Substitutions in an antibody Fv designed against a DUF5329 domain protein

The target was a DUF5329 domain-containing protein from Gammaproteobacteria.

Target sequence: MQTRRLASALLLAGHVTTTSADVPSAQRHEVEHLLNFIANTTCIITRNGSLHNGPEALSHIKRKYAYYREAITSTEEFIERSASKSTLSGEAYTVRCADRAVIATREWLLYELGEYRDKGTDKSSTVNVQ

Starting Fv: VH: DVQLQQSGAELVRPGASVKLSCKASGYTGKVPFWHWVKQTPVHGLEWIGAILLFFDETAYSQKFKGKATKTADKSSSTAYMELRSLTSEDSAVYYCTISSLYIRAFLYWGQGTLVTVSS VL: DIVMTQSPKSMSMSVGERVTLSCKASENIKNYVSWYQQKPEQSPKLLIYGAKNRYTGVPDRFTGSGSATDFTLTLSSVQAEDLADYYCGQYLSQPYTFGAGTKLELK

Here is the predicted structure of the unmutated complex.
């Protein structure tokens, strides 16, 4: 309800802006993309030696995201804190897609994030093509 | 005060199964790590495994995979452990214990449950 | 698995004596060590966590120290109620493991 013009003026004092609640608003669509990517995957995620499908992995990751939300300041932090390793054991989550080699879910999601960001950049660049 | 109240002593035959329980009272943390620990004179204290119900995570010591199954019930603040295919080597005192995300130690301990497997 | 080696296996002492118990880890466990007291017919009770932090209610005569692989628990002045077995444990990586314990007896 309050005006946000003072938020722009926060740079008046040169203060370091601390994020208070979640990824920046400009990055929320990236988190939503990754959650959809996980929800629709046919790959199998392993955590603590147990196999999980996309919907089960999504449910788990959303619980961790809700818990760590205040400490998450970027999409990369969302991946690290919510989708990368067991809170219980510290062991990395892994993913196996069809006949591909098993990789860490962190790398799987970072790759998808990079692809998603590149498509956004390519569309912007393409719009300016003669 | 946090108290962990464990189920009573068990006297069972080889090959049977037993389900132990551990009820927490006075615990107010949102993210308890439940653990089970076995104690015998020969092997001392042995960590069996853990459950973190808040995030639906479980882990077992490799030695106890296939022997122990852990569950928990959020609404009753109760953790369970089932031991199956019992042998005399499973005779022990079994403790439940709770750790937290930030204090990497076993903070609260139940009184222990004696399991005796005899023919 | 990380092996925790405690020494001595037992010791006898008089009230008021200074006691030092040793715990060595088979690999670097940083400061993820804890000490437990178990009195006869009781469950273990946390004394020290993070190598040197006294848990709530633990008397200040108990002091933990060390890092990496070598850890100690010191009682500055043993009391009669300190008769117990003392265990160290590591919480760095699963499976979490304990030492075999040190039995403290009064003369």
């Amino acid at each position: 309800m309050q005006t946000r013009r003072l938020a722009s003026a926060l740079l008046l004092a040169g203060h370091v802006t601390t994020t208070s609640a979640d990824v920046p608003s400009a990055q929320r669509h990236e988190v939503e993309h990754l959650l959809n990517f996980i929800a629709n995957t046919t790959c199998i995620i392993t955590r603590n030696g147990s196999l999980h499908n996309g919907p089960e992995a999504l449910s788990h990751i959303k619980r961790k995201y809700a818990y760590y939300r205040e400490a998450i300041t970027s999409t990369e932090e969302f991946i690290e804190r919510s989708a990368s390793k067991s809170t219980l054991s510290g062991e990395a989550y892994t993913v196996r897609c069809a006949d591909r080699a098993v990789i860490a879910t962190r790398e799987w999601l970072l790759y998808e994030l990079g692809e998603y960001r590149d498509k956004g950049t390519d569309k912007s660049s393409t719009v300016n093509v003669q | 005060d946090v108290q962990l109240q464990q189920s009573g002593a068990e006297l069972v035959r080889p090959g049977a199964s037993v389900k132990l329980s551990c009820k927490a009272s006075g615990y107010t943390g949102k993210v308890p790590f439940w653990h089970w620990v076995k104690q015998t004179p020969v092997h001392g204290l042995e960590w069996i495994g853990a459950i973190l119900l808040f995030f639906d995570e479980t882990a077992y010591s490799q030695k106890f995979k296939g022997k122990a199954t852990k569950t928990a019930d959020k609404s009753s603040s109760t953790a369970y452990m089932e031991l199956r295919s019992l042998t005399s080597e499973d005779s022990a005192v079994y403790y439940c214990t709770i750790s937290s995300l930030y204090i990497r130690a076993f903070l609260y301990w139940g009184q222990g449950t004696l399991v005796t497997v005899s023919s | 698995d990380i092996v925790m080696t405690q020494s001595p296996k037992s010791m006898s002492m008089s009230v008021g004596e200074r006691v030092t118990l040793s715990c060595k880890a088979s690999e670097n466990i940083k400061n993820y060590v804890s000490w437990y007291q178990q009195k006869p017919e009781q469950s273990p009770k946390l004394l020290i966590y993070g190598a040197k932090n006294r848990y709530t209610g633990v008397p200040d005569r108990f002091t933990g120290s060390g890092s990496a692989t070598d850890f100690t628990l010191t009682l500055s002045s043993v009391q009669a109620e300190d008769l117990a077995d003392y265990y160290c444990g590591q919480y760095l990586s699963q499976p979490y493991t304990f030492g075999a314990g040190t039995k403290l007896e009064l003369k």

All structures and binding outcomes here were predicted by computer, not measured.

1. The first round made H:p.Leu52Asp in CDR-H2 (H: and L: mark the binder's heavy and light chains, each numbered sequentially, and unprefixed residues are the target's). H:Leu52 had rested against Thr87 and Leu88 in a target loop. With this substitution, predicted affinity climbed, and the variant became the parent sequence. H:Asp52 touched only Leu88, but its neighbors rearranged: H:Glu57 traded its Lys64 salt bridge for one with Arg47, replacing H:Asp56 there, and H:Tyr102 gained a hydrogen bond to Tyr67. The benefit may have been indirect.

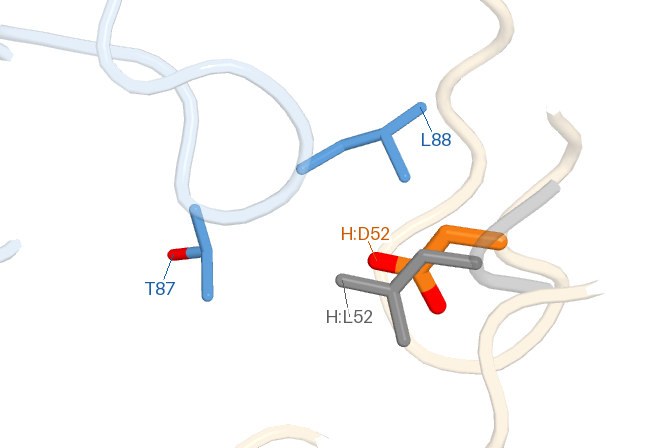
H:p.Leu52Asp beside Thr87 and Leu88, with the old side chain gray, the new one orange and target residues blue. Throughout, dashed lines are the polar contacts of just the one model drawn; the discussion ignores those that don't recur across predictions.

2. Next came H:p.Phe33Ile/H:p.Tyr102His. H:Phe33 in CDR-H1 had covered Thr87 and Leu88, while H:Tyr102 in CDR-H3 had hydrogen-bonded to Tyr67. Predicted affinity was lower than the parent's. The isoleucine reached only Leu88, and the histidine made no lasting contact. Both smaller side chains may have fallen short, though their effects were not separated.

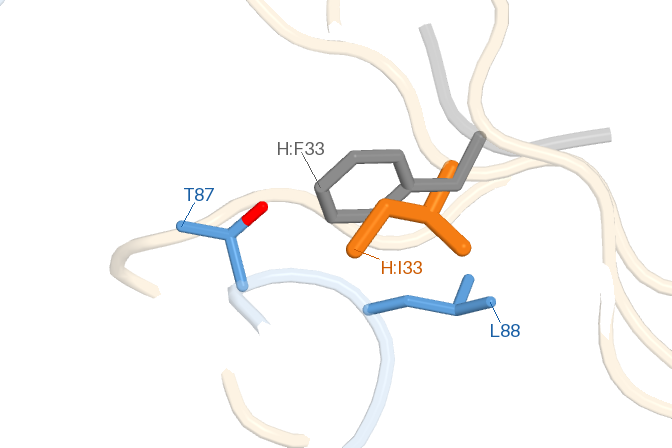
H:p.Phe33Ile with Thr87 and Leu88.

3. H:p.Phe54Arg/H:p.Phe55Thr replaced two CDR-H2 aromatics. H:Phe54 had leaned on Tyr67, with a backbone hydrogen bond to Arg63. H:Phe55 had lain against Arg63, Lys64, Tyr67 and Thr87, its backbone bonded to His60. The variant lost heavily on predicted affinity and could not be placed reliably on the target. Removing both rings probably cost much of the packing on this helical surface, and an arginine near Arg63 may have added repulsion.

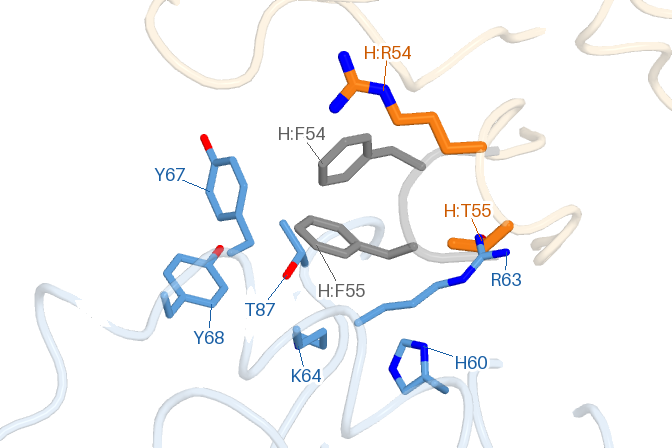
H:p.Phe54Arg/H:p.Phe55Thr overlaid on the parent's pose, with His60, Arg63, Lys64, Tyr67, Tyr68 and Thr87.

4. H:p.Leu101Phe changed a CDR-H3 residue that had touched Tyr67. This binder was predicted to bind far more weakly than the parent, and no dependable binding mode emerged. A rigid ring may have been too bulky for the space beside Tyr67.

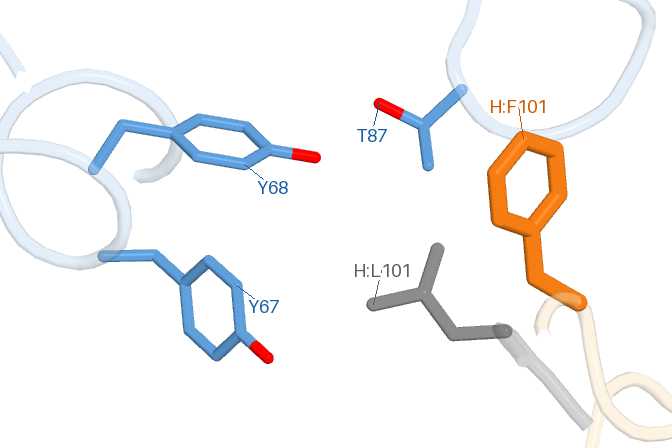
H:p.Leu101Phe overlaid on the parent's pose, near Tyr67, Tyr68 and Thr87.

5. This round combined H:p.Phe54Leu/H:p.Ala59Arg, both in CDR-H2. H:Phe54 had contacted Tyr67 and Arg63, and H:Ala59 had sat against Asn48. Modelled affinity dropped steeply, and the binder's position became uncertain. Either the loss of a flat ring against Tyr67 or a long, charged side chain beside Asn48 could have been responsible.

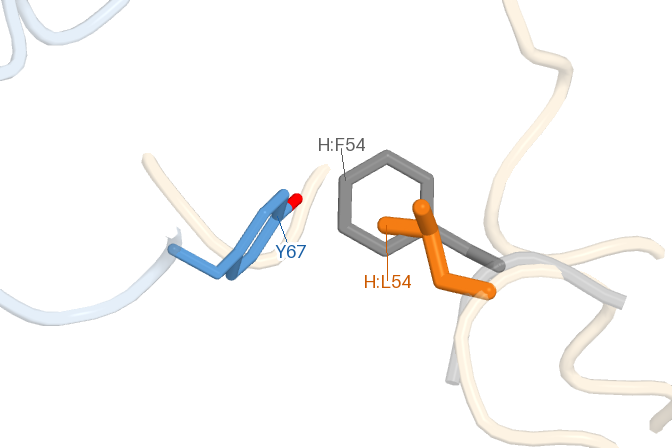
H:p.Phe54Leu next to Tyr67.

6. H:p.Ala59Ile altered the residue beside Asn48 on its own. Predicted affinity was similar to the parent's, so the parent was retained. The isoleucine reached Leu88 and Ser89 as well as Asn48, and H:Glu57 gained a hydrogen bond to Asn48. However, H:Thr58 lost its backbone bond to Asn48, and L:Gln94 left Ser89. There seemed to be room for a larger hydrophobe, with gains and losses roughly cancelling.

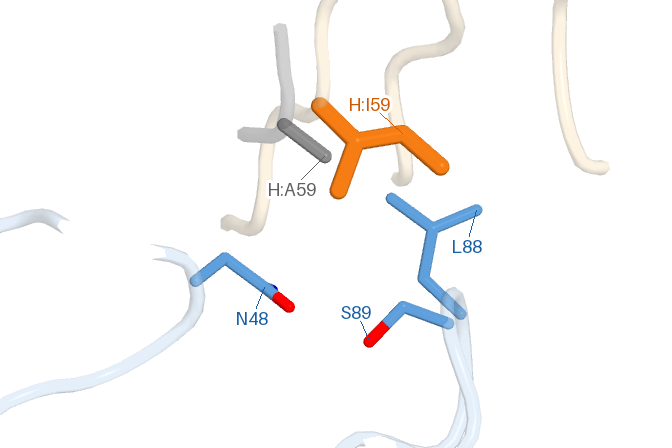
H:p.Ala59Ile among Asn48, Leu88 and Ser89.

7. H:p.Phe55Ile exchanged the ring that had spanned Arg63, Lys64, Tyr67 and Thr87. The variant lost by a wide margin on computed affinity and had no trustworthy docked arrangement. Hydrophobicity alone was apparently insufficient, perhaps because a shorter, β-branched side chain could not bridge the target's helix and loop.

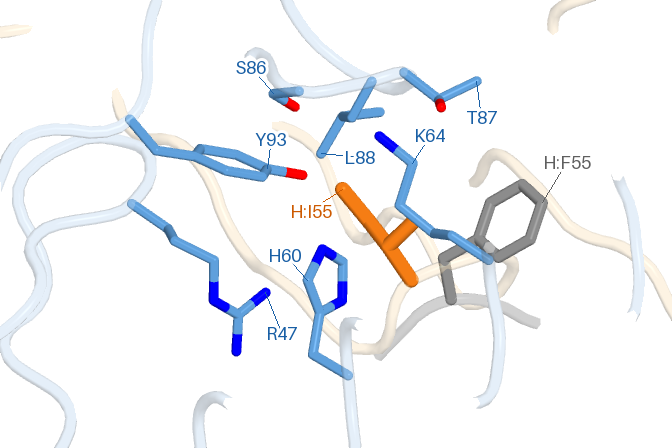
H:p.Phe55Ile overlaid on the parent's pose, with target residues including His60, Lys64, Thr87 and Leu88.

8. H:p.Asp56Trp/H:p.Glu57Gln replaced two CDR-H2 acids. H:Asp56 had made a backbone hydrogen bond to Arg47. H:Glu57 had formed a salt bridge with Arg47, hydrogen-bonded to Ser86 and Tyr93, and touched His60 and Leu88. Predicted binding was much weaker than the parent's, with no well-defined complex. Glutamine cannot form that salt bridge, which is a plausible cause, but the bulky tryptophan could also have interfered.

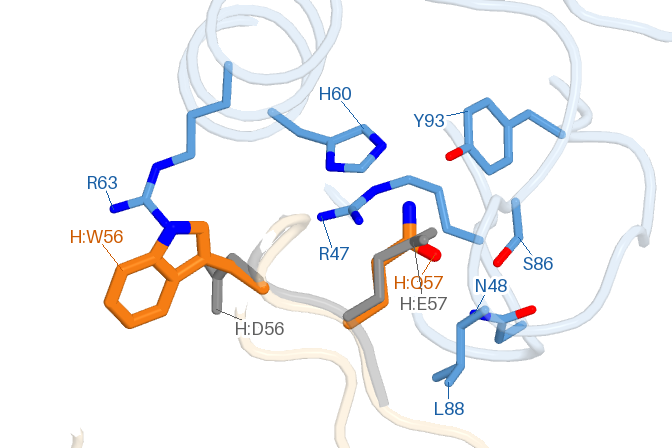
H:p.Asp56Trp/H:p.Glu57Gln overlaid on the parent's pose, with target residues including Arg47, His60, Ser86 and Tyr93.

9. H:p.Leu101Glu/L:p.Gln94Leu changed both CDR3 loops. H:Leu101 had met Tyr67, and L:Gln94 had met Ser89. Predicted affinity rose, and both substitutions entered the parent sequence. H:Glu101 stayed against Tyr67 and added a hydrogen bond to it, L:Leu94 touched Ser89 and Glu91, and H:Arg104 bonded to the Ser89 backbone. H:Asp52 lost contact with Leu88. A flexible acid may have suited the tyrosine's hydroxyl, but the leucine could equally have supplied the gain.

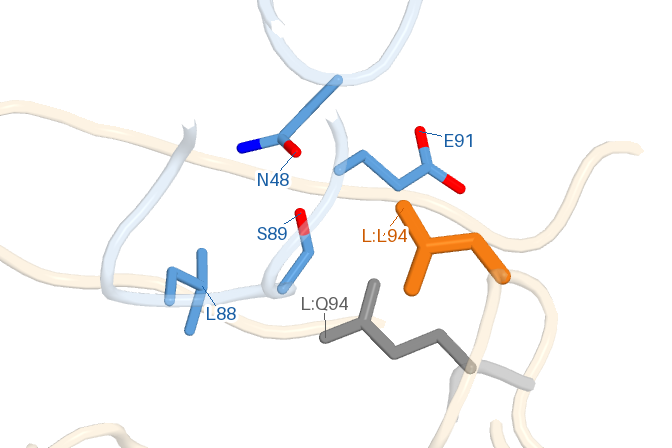
L:p.Gln94Leu with Asn48, Leu88, Ser89 and Glu91.

10. H:p.Phe54Gln/H:p.Glu57Thr followed. H:Phe54 had still contacted Tyr67 and Arg63, while H:Glu57 had paired with Arg47 and hydrogen-bonded to Asn48 and Ser86. Expected affinity was far lower than the parent's, and the model found no convincing placement. Threonine lacks glutamate's charge and reach, and glutamine lacks a ring, so either change may have removed an anchor.

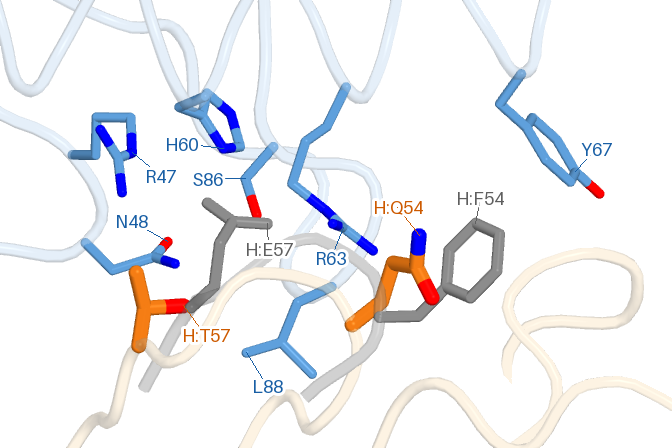
H:p.Phe54Gln/H:p.Glu57Thr overlaid on the parent's pose, with target residues including Arg47, Asn48, Tyr67 and Ser86.

11. H:p.Thr28Ile/L:p.Tyr32Ser changed a residue in each CDR1, neither of which had consistently touched the target. The variant won on predicted affinity and became the parent sequence. The new residues made no stable contact either. Elsewhere, H:Arg104 moved its backbone partner from Ser89 to Thr87 and Leu88, and H:Asp52 regained Leu88, while the H:Phe54–Arg63 and H:Tyr102–Tyr67 hydrogen bonds disappeared. The loops may have settled differently, but direct contacts did not explain the gain.

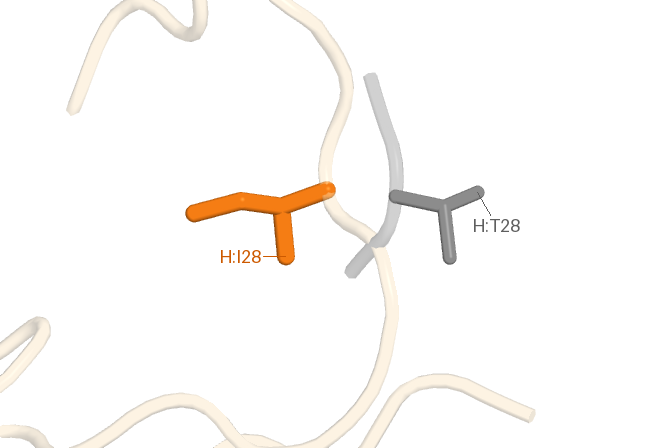
H:p.Thr28Ile, with the earlier binder overlaid on the new pose and no target residue near enough to draw.

12. In H:p.Lys30Phe/H:p.Glu101Asp, the CDR-H1 lysine had lain against Tyr67, and the glutamate had only grazed Tyr67, Tyr68 and Thr87. This binder was predicted to bind far more weakly than the parent. H:Phe30 made no persistent contact, and although H:Asp101 hydrogen-bonded to Tyr67, H:Arg104 lost its bond to the Leu88 backbone. The new hydrogen bond apparently did not make up for those losses.

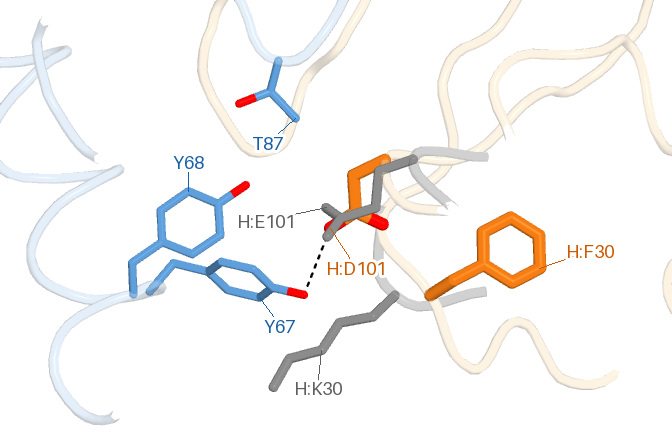
H:p.Lys30Phe/H:p.Glu101Asp near Tyr67, Tyr68 and Thr87.

13. H:p.Asp56Tyr/H:p.Arg104Lys came next. H:Asp56 had just brushed Arg47 and Arg63, and H:Arg104 in CDR-H3 had bonded to the backbones of Thr87 and Leu88. Modelled affinity slipped. H:Tyr56 touched Arg63 and made a backbone bond to Arg47, but H:Lys104 held only Thr87, and H:Asp52 left Leu88. Arginine's broad guanidinium group may bridge two backbone carbonyls better than lysine's amine, although removing an acid near two target arginines could also have hurt.

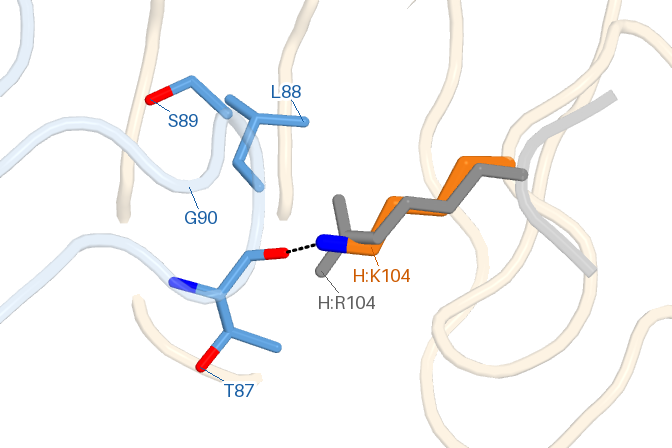
H:p.Arg104Lys beside Thr87, Leu88, Ser89 and Gly90.

14. H:p.Lys30Phe was then made alone, again replacing the lysine against Tyr67. Predicted affinity was lower than the parent's. The ring again failed to engage the target, and new contacts from H:Glu101 to Tyr68 and Thr87 and from H:Arg104 to Ser89 did not compensate. Lysine's flexible chain probably reached Tyr67 more easily. The milder decline than in round 12 suggested that H:p.Glu101Asp had added its own cost there.

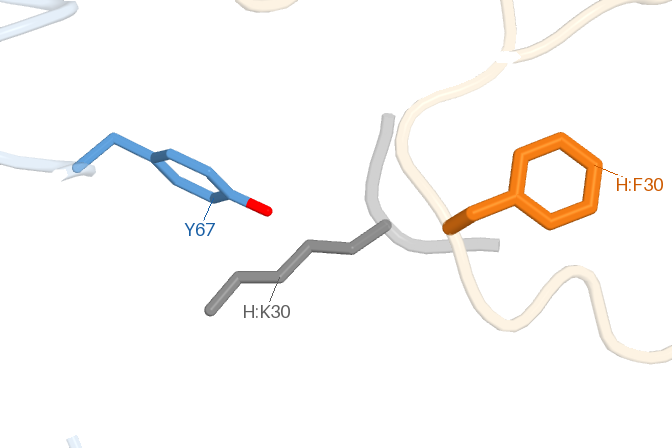
H:p.Lys30Phe near Tyr67.

15. H:p.Phe55Leu replaced the ring that had by then contacted Arg63, Lys64, Tyr67, Tyr68 and Thr87. The variant lost badly on predicted affinity. Leucine kept the backbone bond to His60 and the Thr87 contact but lost the other four, and H:Lys30 and H:Asp52 also came away from the target. Together with the isoleucine result, this suggested that the site needed a ring's breadth.

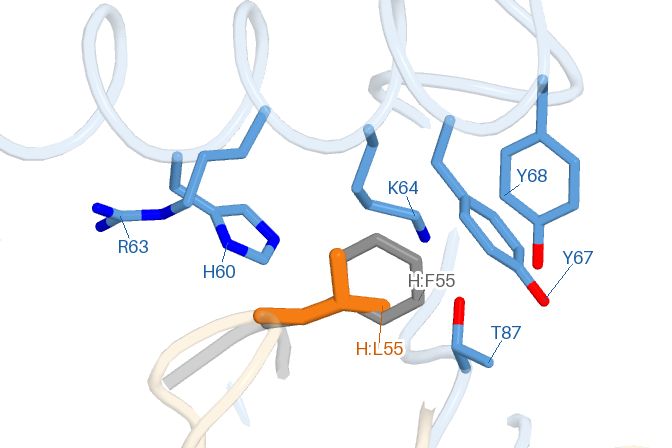
H:p.Phe55Leu with His60, Arg63, Lys64, Tyr67, Tyr68 and Thr87.

The best design was the round 11 variant, carrying H:p.Thr28Ile/H:p.Leu52Asp/H:p.Leu101Glu/L:p.Tyr32Ser/L:p.Gln94Leu. It was predicted to bind far better than the starting Fv, through a confidently modelled interface.

Final Fv: VH: DVQLQQSGAELVRPGASVKLSCKASGYIGKVPFWHWVKQTPVHGLEWIGAIDLFFDETAYSQKFKGKATKTADKSSSTAYMELRSLTSEDSAVYYCTISSEYIRAFLYWGQGTLVTVSS VL: DIVMTQSPKSMSMSVGERVTLSCKASENIKNSVSWYQQKPEQSPKLLIYGAKNRYTGVPDRFTGSGSATDFTLTLSSVQAEDLADYYCGQYLSLPYTFGAGTKLELK

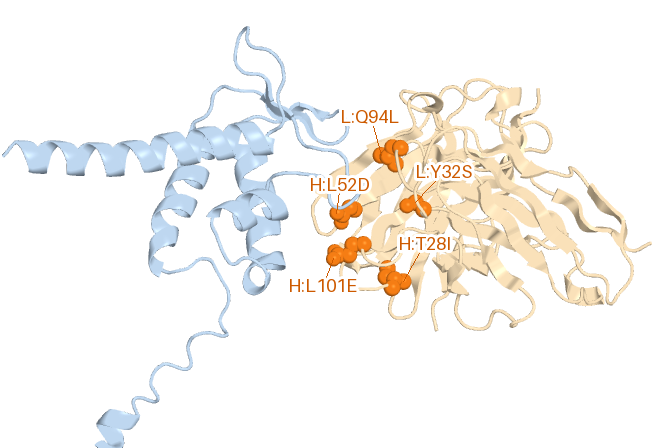
The final complex, with the target pale blue, the binder pale orange and side chains that differ from the start as orange spheres.

On the target's helical surface, the predictions favored an aromatic ring at H:55, spanning Arg63, Lys64, Tyr67 and Tyr68, with H:Lys30, H:Val31 and H:Phe54 gathered around Tyr67. Against the Thr87–Ser89 loop, the best design placed H:Phe33, H:Ala50, H:Asp52 and L:Leu94, with H:Arg104 bonding to the backbone. H:Glu57 provided a long acid for Arg47, Ser86 and Tyr93. The case for keeping H:Phe33, H:Phe54, H:Glu57 and H:Arg104 was less direct, since each was replaced only in pairs.

The predictions also favored aspartate over leucine at H:52, accepted alanine or isoleucine at H:59, and preferred glutamate at H:101 when introduced with L:Leu94. They argued against aliphatic replacements at H:55, phenylalanine at H:30 or H:101, and probably shortening H:Glu101 to aspartate.